# Reading an antibody–integrase interface, edit by edit

The target, an integrase sequence: MGKVVTFRTTARRDESWAVVAFTGRGTRIASIYPTRAAAEADCEWRNRQVAAYRNFLERNEIAIPRHTIRPYRRADLPRAWRPLPALGFLHGQC

The starting antibody Fv: VH: EVQLQQSGAELVRPGASVKLSCTASGFTFTSYPMHWVKQRPEQGLEWIGRILALPGDTRYAPKFQDKATITADTSSNTAYLQLSSLTSEDTAVYYCTRDIYTPLITLDYWGQGTTLTVSS VL: DIQMTQTTSSLSASLGDRVTISCRASQDISGFLNWYQQKPDGTVKLLIYYASDLESGVPSRFSGSGSGTDYSLTISNLEQEDIATYFCQQGLKDTLTFGGGTKLEIK

Predicted starting complex, target first:
Amino acid sequence: MGKVVTFRTTARRDESWAVVAFTGRGTRIASIYPTRAAAEADCEWRNRQVAAYRNFLERNEIAIPRHTIRPYRRADLPRAWRPLPALGFLHGQC
Amino acid sequence: EVQLQQSGAELVRPGASVKLSCTASGFTFTSYPMHWVKQRPEQGLEWIGRILALPGDTRYAPKFQDKATITADTSSNTAYLQLSSLTSEDTAVYYCTRDIYTPLITLDYWGQGTTLTVSS
Amino acid sequence: DIQMTQTTSSLSASLGDRVTISCRASQDISGFLNWYQQKPDGTVKLLIYYASDLESGVPSRFSGSGSGTDYSLTISNLEQEDIATYFCQQGLKDTLTFGGGTKLEIK
């Protein structure tokens, strides 16, 4: 088995842990947490919500979103930023 | 702007049923679970249940499993709460509220509330 | 079920005061806690989510803190519009429960 390679596994002093959503229309920060473990749990939860609706997404030709985590500075979030709903991508809300 | 507009006050007799409505605007109705919350002065806030309107997936608090039925109509962006076999214990204000749909259930917009009075 | 306890049911304070409202969970909820404001007319607003994140449009005089089982809502520089009942809510897992509420009145 090959290893899963991640680019960075530790956060810098001014960083938190973001859940990043990938769609066919780009990337967005879905949520952000002070700990890696919380971000991993959110990421897994979001991927499970997406998987539950996969057939609906494919039938409607919506790109299947997927989620991963990365270090991220909370200060870099837009002022009006809010967490994304798990299925907000379905109707262009992302 | 997000709005949740609830139906008007109800006065009903014991043993009857009632159906309360909550009409949503300003957001994609099918992307957010809709919740119902009961408030009596002496009991505080109680969660009843929620619906994700597409595909119509519901969950209920155990104490409301046999009392409440939550439905939704995606053509009118309306969620409904039906309460059956009404008793004086059902006299309360009922709120509909939107869930931001993250791992922490978070209710970011609330309707104005509907007062239900169950009286002989 | 996770029980949420707000031991202070009613609180009286003066304009400009700093007040703290407490909330305790019956088990560790890992910051999965929100705060809501209910005005006397019955309108309800989200104030704080995930223990300490301020909802958009909420004045910065509101803040949340805590971890594990113990959480607090703090209002600095109390204003007349802050007359309300404040509820904590846990949302861990598939169900949610609210604290009993703390009614804040201005002297």

The site is mostly helical. One helical stretch presents Ala38, Asp42, Trp45, Tyr53 and Phe56, while Tyr33 lies on a strand and Pro85 leads into helical Ala86 and Leu87. Target residues carry no prefix; H: and L: mark the antibody's heavy and light chains, each numbered sequentially.

All structures and binding effects here are computed, and only experiments could confirm them. Each variant is compared with its parent, the best design up to that point.

## CDR-H1 and CDR-H3

H:Thr28 hydrogen-bonds to Gln93, and H:Tyr32 rests on Pro85. H:Tyr101 touches Trp45, Pro85, Ala86 and Leu87, with a backbone hydrogen bond to Ala86. With H:Thr28→Pro, H:Tyr32→Arg and H:Tyr101→Ile, would binding suffer?

Yes, predicted binding suffers badly, and the complex cannot be modelled reliably. Losing two aromatic rings and a polar contact may be too much, though no single edit can be blamed.

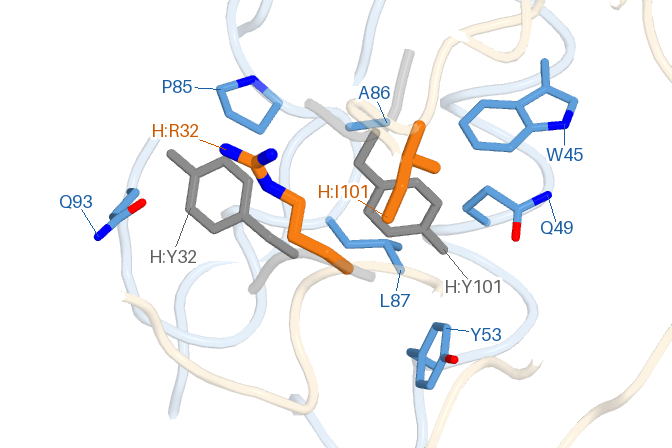
H:Tyr101→Ile and H:Tyr32→Arg with target residues including Trp45, Pro85, Ala86 and Leu87; old side chains are gray, new ones orange and the target's blue. Here and below, any dashes link polar atoms that lie close in one sampled model; a bond that most other predictions lack is treated as absent in the text.

H:Leu104 makes no lasting contact with the target. Would H:Leu104→Pro make a poorer binder?

No, a far better one is predicted, and it becomes the parent. Proline makes no lasting contact either, but the antibody shifts. H:Leu54 gains Tyr53, H:Asp57 gains Ala52, and H:Tyr32 and H:Tyr101 leave Pro85. One pairing of like charges, H:Arg98 with Arg82, gives way to another, H:Arg59 with Arg48. Proline restricts the backbone, so it may hold CDR-H3 in a shape that fits better.

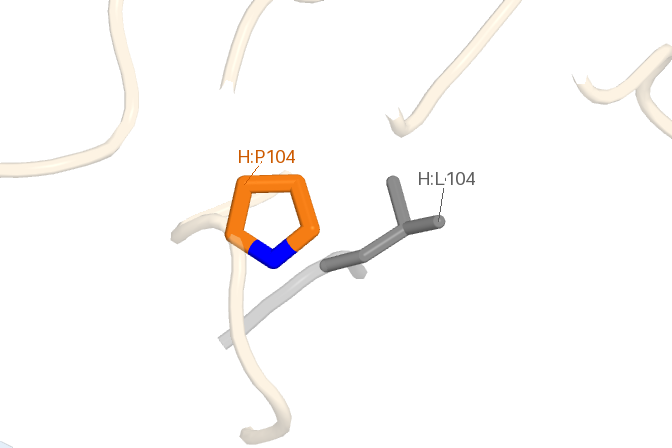
H:Leu104→Pro, with no target residue close enough to draw.

## CDR-H2 beside Ala52 and Tyr53

H:Leu52 lies against Tyr53. Tighter or looser binding after H:Leu52→Phe?

Much looser, by prediction. The ring touches both Tyr53 and Leu87, but the antibody moves: H:Leu54 loses Tyr53, and H:Asp57 trades Ala52 for it. In this parent, the extra bulk may disturb its neighbors' fit.

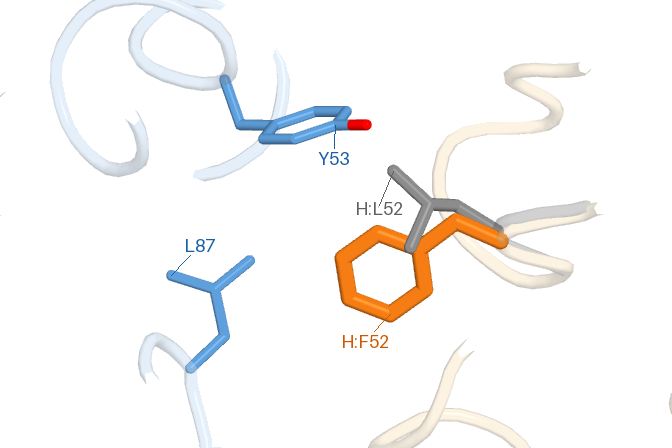
H:Leu52→Phe with Tyr53 and Leu87, the old binder overlaid on the new pose.

H:Asp57 sits against Ala52. Before H:Asp57→Asn goes on an order sheet, does it hurt binding?

Yes, predicted binding drops sharply, and no dependable binding arrangement emerges. The edit removes a charge while keeping nearly the same shape, and a contact with alanine does not explain such a loss.

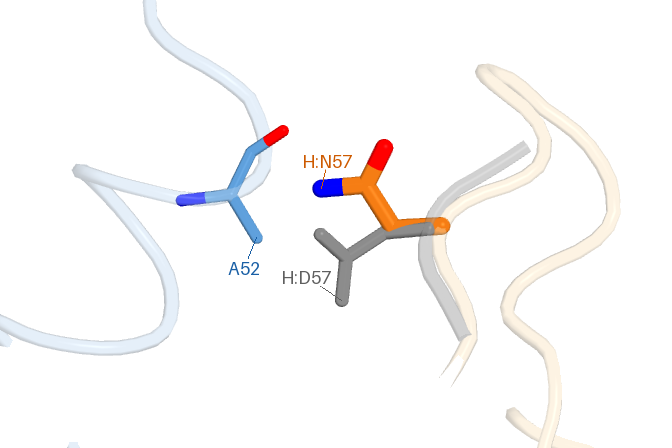
H:Asp57→Asn near Ala52, the variant overlaid on the parent's pose.

H:Ser31 has no stable partner in this parent, H:Leu52 touches Tyr53, and H:Ile105 touches Trp45. Should we worry about H:Ser31→Thr, H:Leu52→Phe and H:Ile105→Tyr together?

Yes, binding is predicted to worsen greatly, again without a trustworthy pose. H:Leu52→Phe is already costly alone in this parent, so the other two edits cannot be judged.

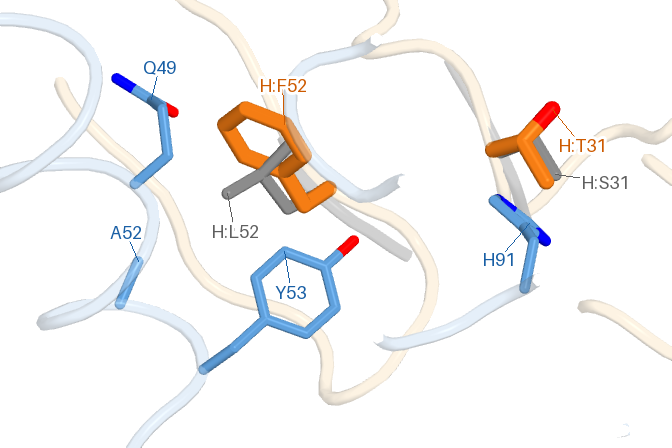
H:Leu52→Phe and H:Ser31→Thr with Gln49, Ala52, Tyr53 and His91, the variant overlaid on the parent's pose.

## Around the rim, from Ala38 to His91

H:Pro55 touches Tyr53, L:Ser30 touches Ala38, and H:Ser31 is still unpartnered. If H:Ser31→Lys, H:Pro55→Ile and L:Ser30→Val were made, would binding suffer?

No, predicted binding improves, and all three edits pass into the new parent. H:Lys31 lies against Leu87 and His91, H:Ile55 spans Tyr53 and Phe56, and L:Val30 covers Ala37 and Ala38. H:Tyr101 makes its backbone bond to Ala86, while H:Arg59 leaves Arg48 and H:Asp57 leaves Ala52. Covering more nonpolar surface probably helps, but the credit belongs to the set.

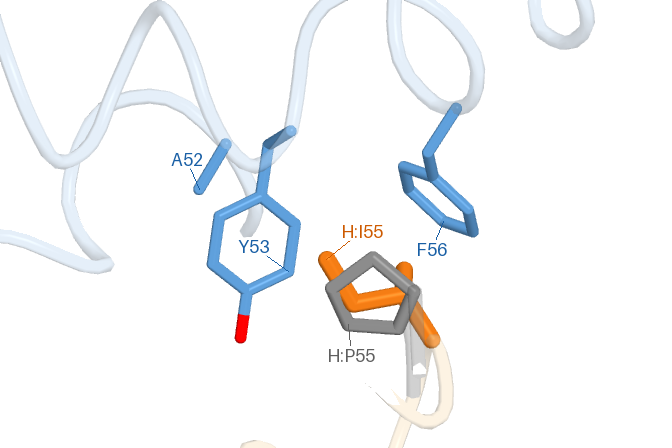
H:Pro55→Ile with Ala52, Tyr53 and Phe56.

H:Thr30 grazes Tyr53 and Leu87, H:Ile55 covers Tyr53 and Phe56, and L:Phe32 meets Tyr33, Ala38 and Ala41. Suppose H:Thr30→Ser, H:Ile55→Val and L:Phe32→Ile were present. Is this a poorer binder?

Yes, a much poorer one is predicted. H:Val55 keeps both partners and H:Ser30 stays marginal, but L:Ile32 loses Tyr33 and only brushes the alanines. The missing ring is a plausible cause, although all three side chains shrink.

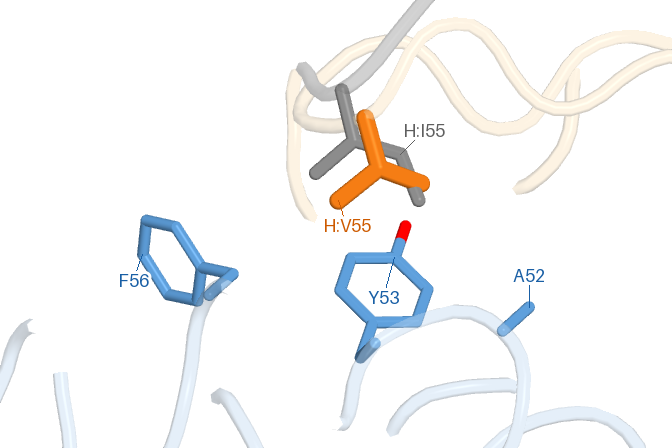
H:Ile55→Val with Ala52, Tyr53 and Phe56.

H:Lys31 touches Leu87 and His91, H:Leu52 touches Tyr53, and H:Pro103 touches Asp42 and Trp45. Tighter or looser after H:Lys31→Thr, H:Leu52→Phe and H:Pro103→Leu?

Neither, by prediction, so the parent stays. H:Thr31 and H:Phe52 reach Leu90, and H:Leu103 keeps proline's partners. Hydrogen bonds involving the backbone link H:Thr31 to His91 and H:Leu103 to Tyr33. Meanwhile, the salt bridge between L:Asp94 and Arg48 goes, as does H:Ile105's contact with Trp45. Gains may offset losses, and the cost of H:Phe52 seems to depend on its surroundings.

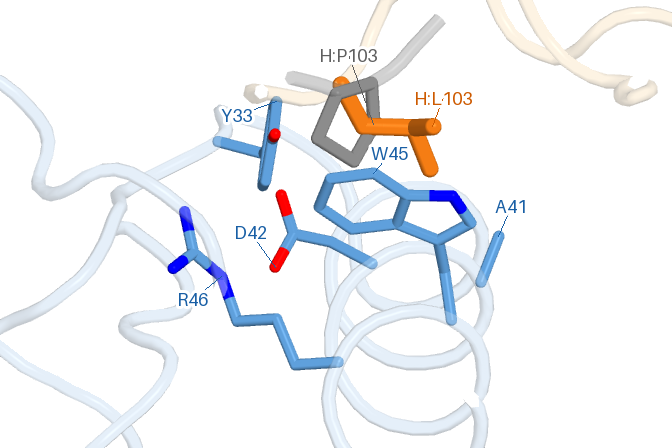
H:Pro103→Leu with Tyr33, Ala41, Asp42, Trp45 and Arg46.

H:Thr30 skims Tyr53 and Leu87, H:Lys31 rests on Leu87 and His91, and H:Tyr32 now lacks a regular partner. Does combining H:Thr30→Ile, H:Lys31→Leu and H:Tyr32→Phe hurt binding?

No, the predicted effect is essentially neutral. H:Ile30 reaches Cys94, H:Leu31 touches Leu90 and His91, and H:Phe32 remains unengaged. Lysine's charge appears dispensable here, perhaps because its carbon chain does the packing.

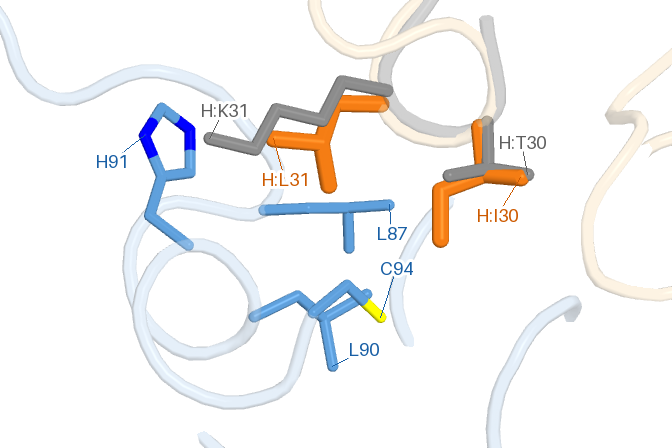
H:Lys31→Leu and H:Thr30→Ile with Leu87, Leu90, His91 and Cys94.

## The aromatic face: Trp45, Tyr53 and Phe56

H:Leu54 nestles against Tyr53 and Phe56. Is H:Leu54→Ile cause for concern?

No, it is predicted to leave binding alone. Isoleucine keeps both contacts, and H:Ile55 adds Ala52. A nonpolar side chain of equal size seems to serve equally well.

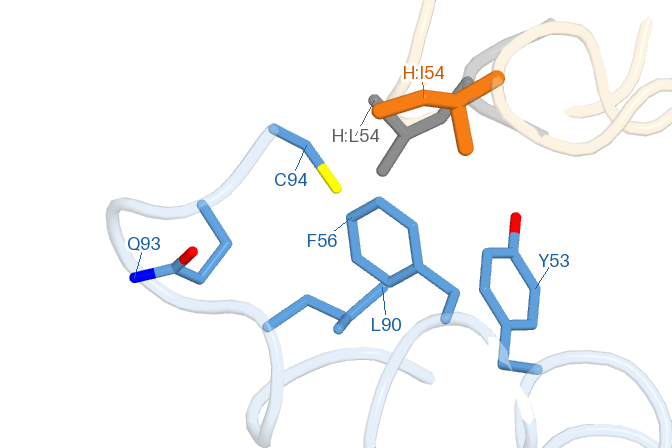
H:Leu54→Ile with Tyr53, Phe56 and Leu90.

H:Asp57 now has no lasting contact, and H:Thr102 touches Pro85. H:Tyr101 packs against Trp45, Gln49, Ala86 and Leu87, hydrogen-bonding to Gln49 and the Ala86 backbone. Would binding suffer with H:Asp57→Tyr, H:Tyr101→Phe and H:Thr102→Tyr?

No, predicted binding holds steady. H:Tyr57 finds Tyr53, and H:Tyr102 spans Pro83 and Pro85. H:Phe101 loses Gln49 and Leu87 but gains Phe89, keeping Trp45 and the bond to Ala86. The ring and backbone may matter more than the hydroxyl, though the new tyrosines could mask a loss.

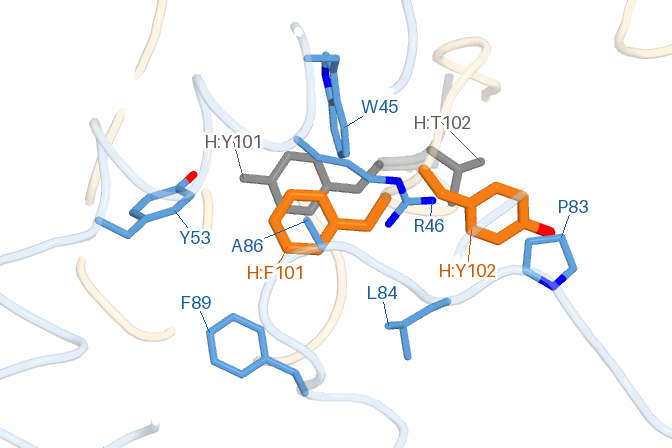
H:Tyr101→Phe and H:Thr102→Tyr with Trp45, Pro83, Ala86 and Phe89.

Return to H:Leu54, which touches Tyr53 and Phe56. Would H:Leu54→Thr make a poorer binder?

No, the model rates it about as good as before. Threonine keeps only Phe56, while H:Ile55 adds Ala52. With H:Leu52 and H:Ile55 also covering Tyr53, the lost contact may be redundant.

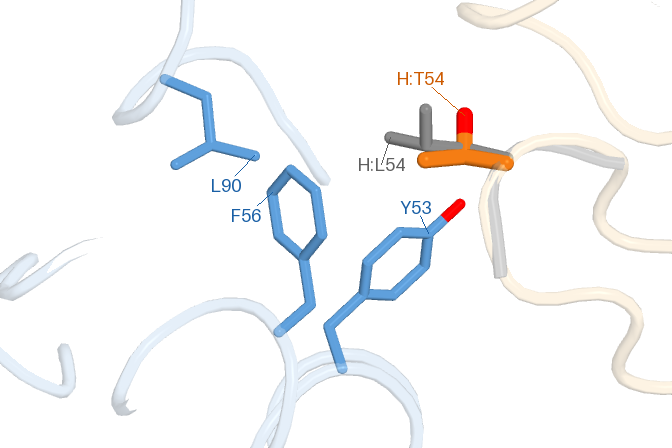
H:Leu54→Thr with Tyr53, Phe56 and Leu90.

H:Leu54 has those same two partners, H:Ile105 touches Trp45, and L:Leu92 brushes Ala41 and Arg48. Tighter or looser after H:Leu54→Phe, H:Ile105→Met and L:Leu92→Gly?

The prediction is far looser. H:Phe54 touches only Phe56, which H:Ile55 loses. H:Met105 lets go of Trp45, and L:Gly92 merely grazes Arg48. The ring may crowd its neighbor and glycine may loosen CDR-L3, but these effects cannot be separated.

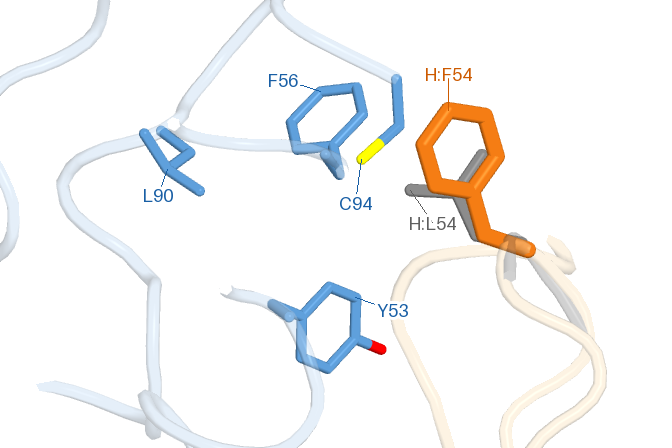
H:Leu54→Phe with Tyr53, Phe56 and Leu90.

## The Tyr33–Ala38 patch and the heavy-chain contacts

L:Phe32 covers Tyr33, Ala38 and Ala41. Does L:Phe32→Pro hurt binding?

Yes, predicted binding suffers. Proline retains only Tyr33, and elsewhere H:Ile55 loses Phe56 and H:Ile105 loses Trp45. Like isoleucine earlier, proline seems too small to span the strand and the helix.

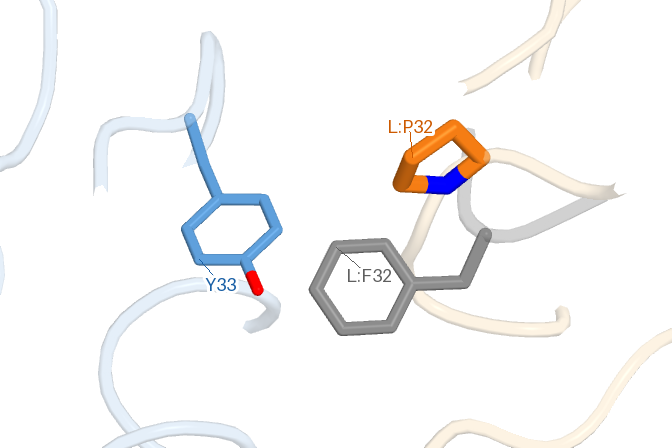
L:Phe32→Pro with Tyr33, the old binder overlaid on the new pose.

H:Leu52 touches Tyr53, H:Asp57 has no steady partner, and L:Val30 sits on Ala37 and Ala38. Should we worry about H:Leu52→Ile, H:Asp57→Trp and L:Val30→Trp?

Yes, binding is predicted to be much worse, and the antibody finds no reliable placement. Two tryptophans may be too bulky, but there are no contacts to confirm that.

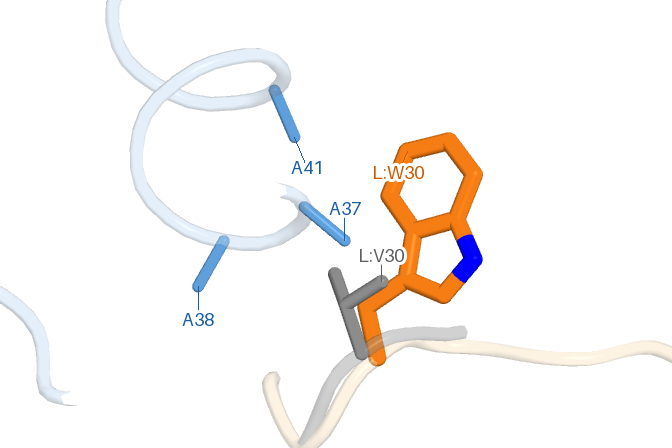
L:Val30→Trp with Ala37, Ala38 and Ala41.

H:Thr30 only skims Tyr53 and Leu87. If H:Thr30→Ile were made alone, would binding suffer?

No, it is expected to hold steady. Isoleucine just brushes Tyr53, so this position probably contributes little.

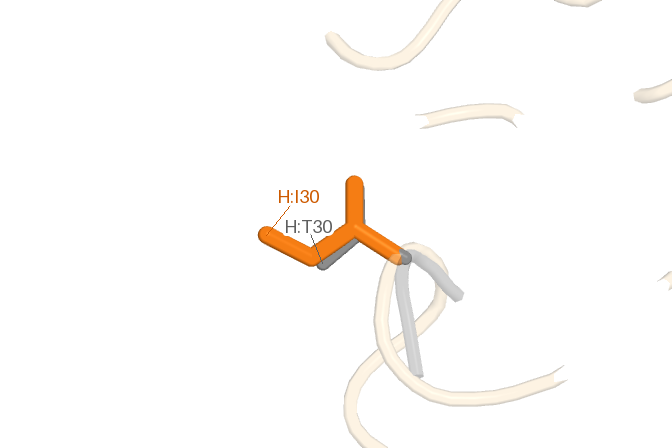
H:Thr30→Ile, with no target residue close enough to draw.

H:Ile105 leans on Trp45. Suppose H:Ile105→Val were present. Is the binder poorer?

No, it is predicted to be about as good. Valine still reaches Trp45, while H:Ile55 adds Ala52 and H:Tyr101 adds Tyr53. The missing carbon appears unnecessary.

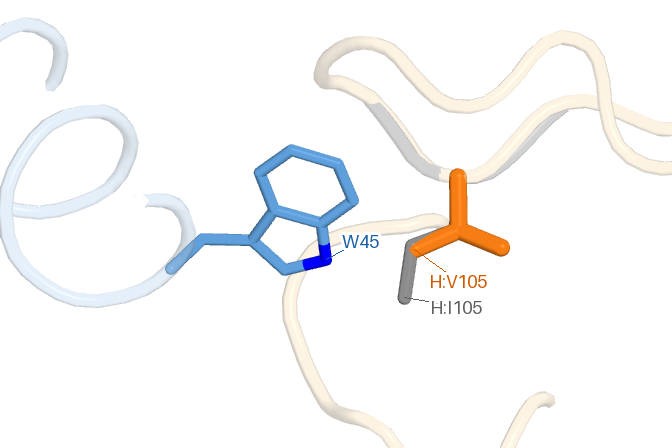
H:Ile105→Val with Trp45.

## What this target wants

The best design carries H:Leu104→Pro, H:Ser31→Lys, H:Pro55→Ile and L:Ser30→Val. It has a confidently modelled interface and is predicted to bind far better than the start.

Its sequence: VH: EVQLQQSGAELVRPGASVKLSCTASGFTFTKYPMHWVKQRPEQGLEWIGRILALIGDTRYAPKFQDKATITADTSSNTAYLQLSSLTSEDTAVYYCTRDIYTPPITLDYWGQGTTLTVSS VL: DIQMTQTTSSLSASLGDRVTISCRASQDIVGFLNWYQQKPDGTVKLLIYYASDLESGVPSRFSGSGSGTDYSLTISNLEQEDIATYFCQQGLKDTLTFGGGTKLEIK

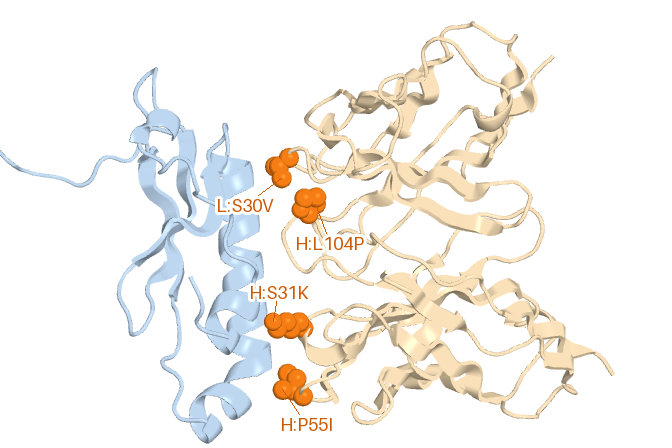
The whole final complex, with the target pale blue, the binder pale orange and the side chains that differ from the start as orange spheres.

The predictions favor nonpolar coverage of three patches. At Trp45 and Ala86, they favor an aromatic ring at H:101 with its backbone hydrogen bond, supported by proline or leucine at H:103 and isoleucine or valine at H:105. Proline at H:104 gives the largest modelled gain, probably by shaping the loop.

At Tyr53 and Phe56, they favor medium aliphatic side chains: H:Leu52, H:Ile55 and leucine or isoleucine at H:54, where threonine is also tolerated. At Tyr33, Ala37, Ala38 and Ala41, they favor the ring of L:Phe32 beside a compact L:Val30. On the rim, lysine or leucine at H:31 can cover His91, and H:30 has some latitude.

The predictions argue against shrinking L:Phe32. They also suggest caution with phenylalanine at H:52 and asparagine at H:57, each very costly alone in an earlier parent, and with adding several bulky rings at once. Extra contacts often bring no predicted gain, so judge each edit by what happens to the whole interface.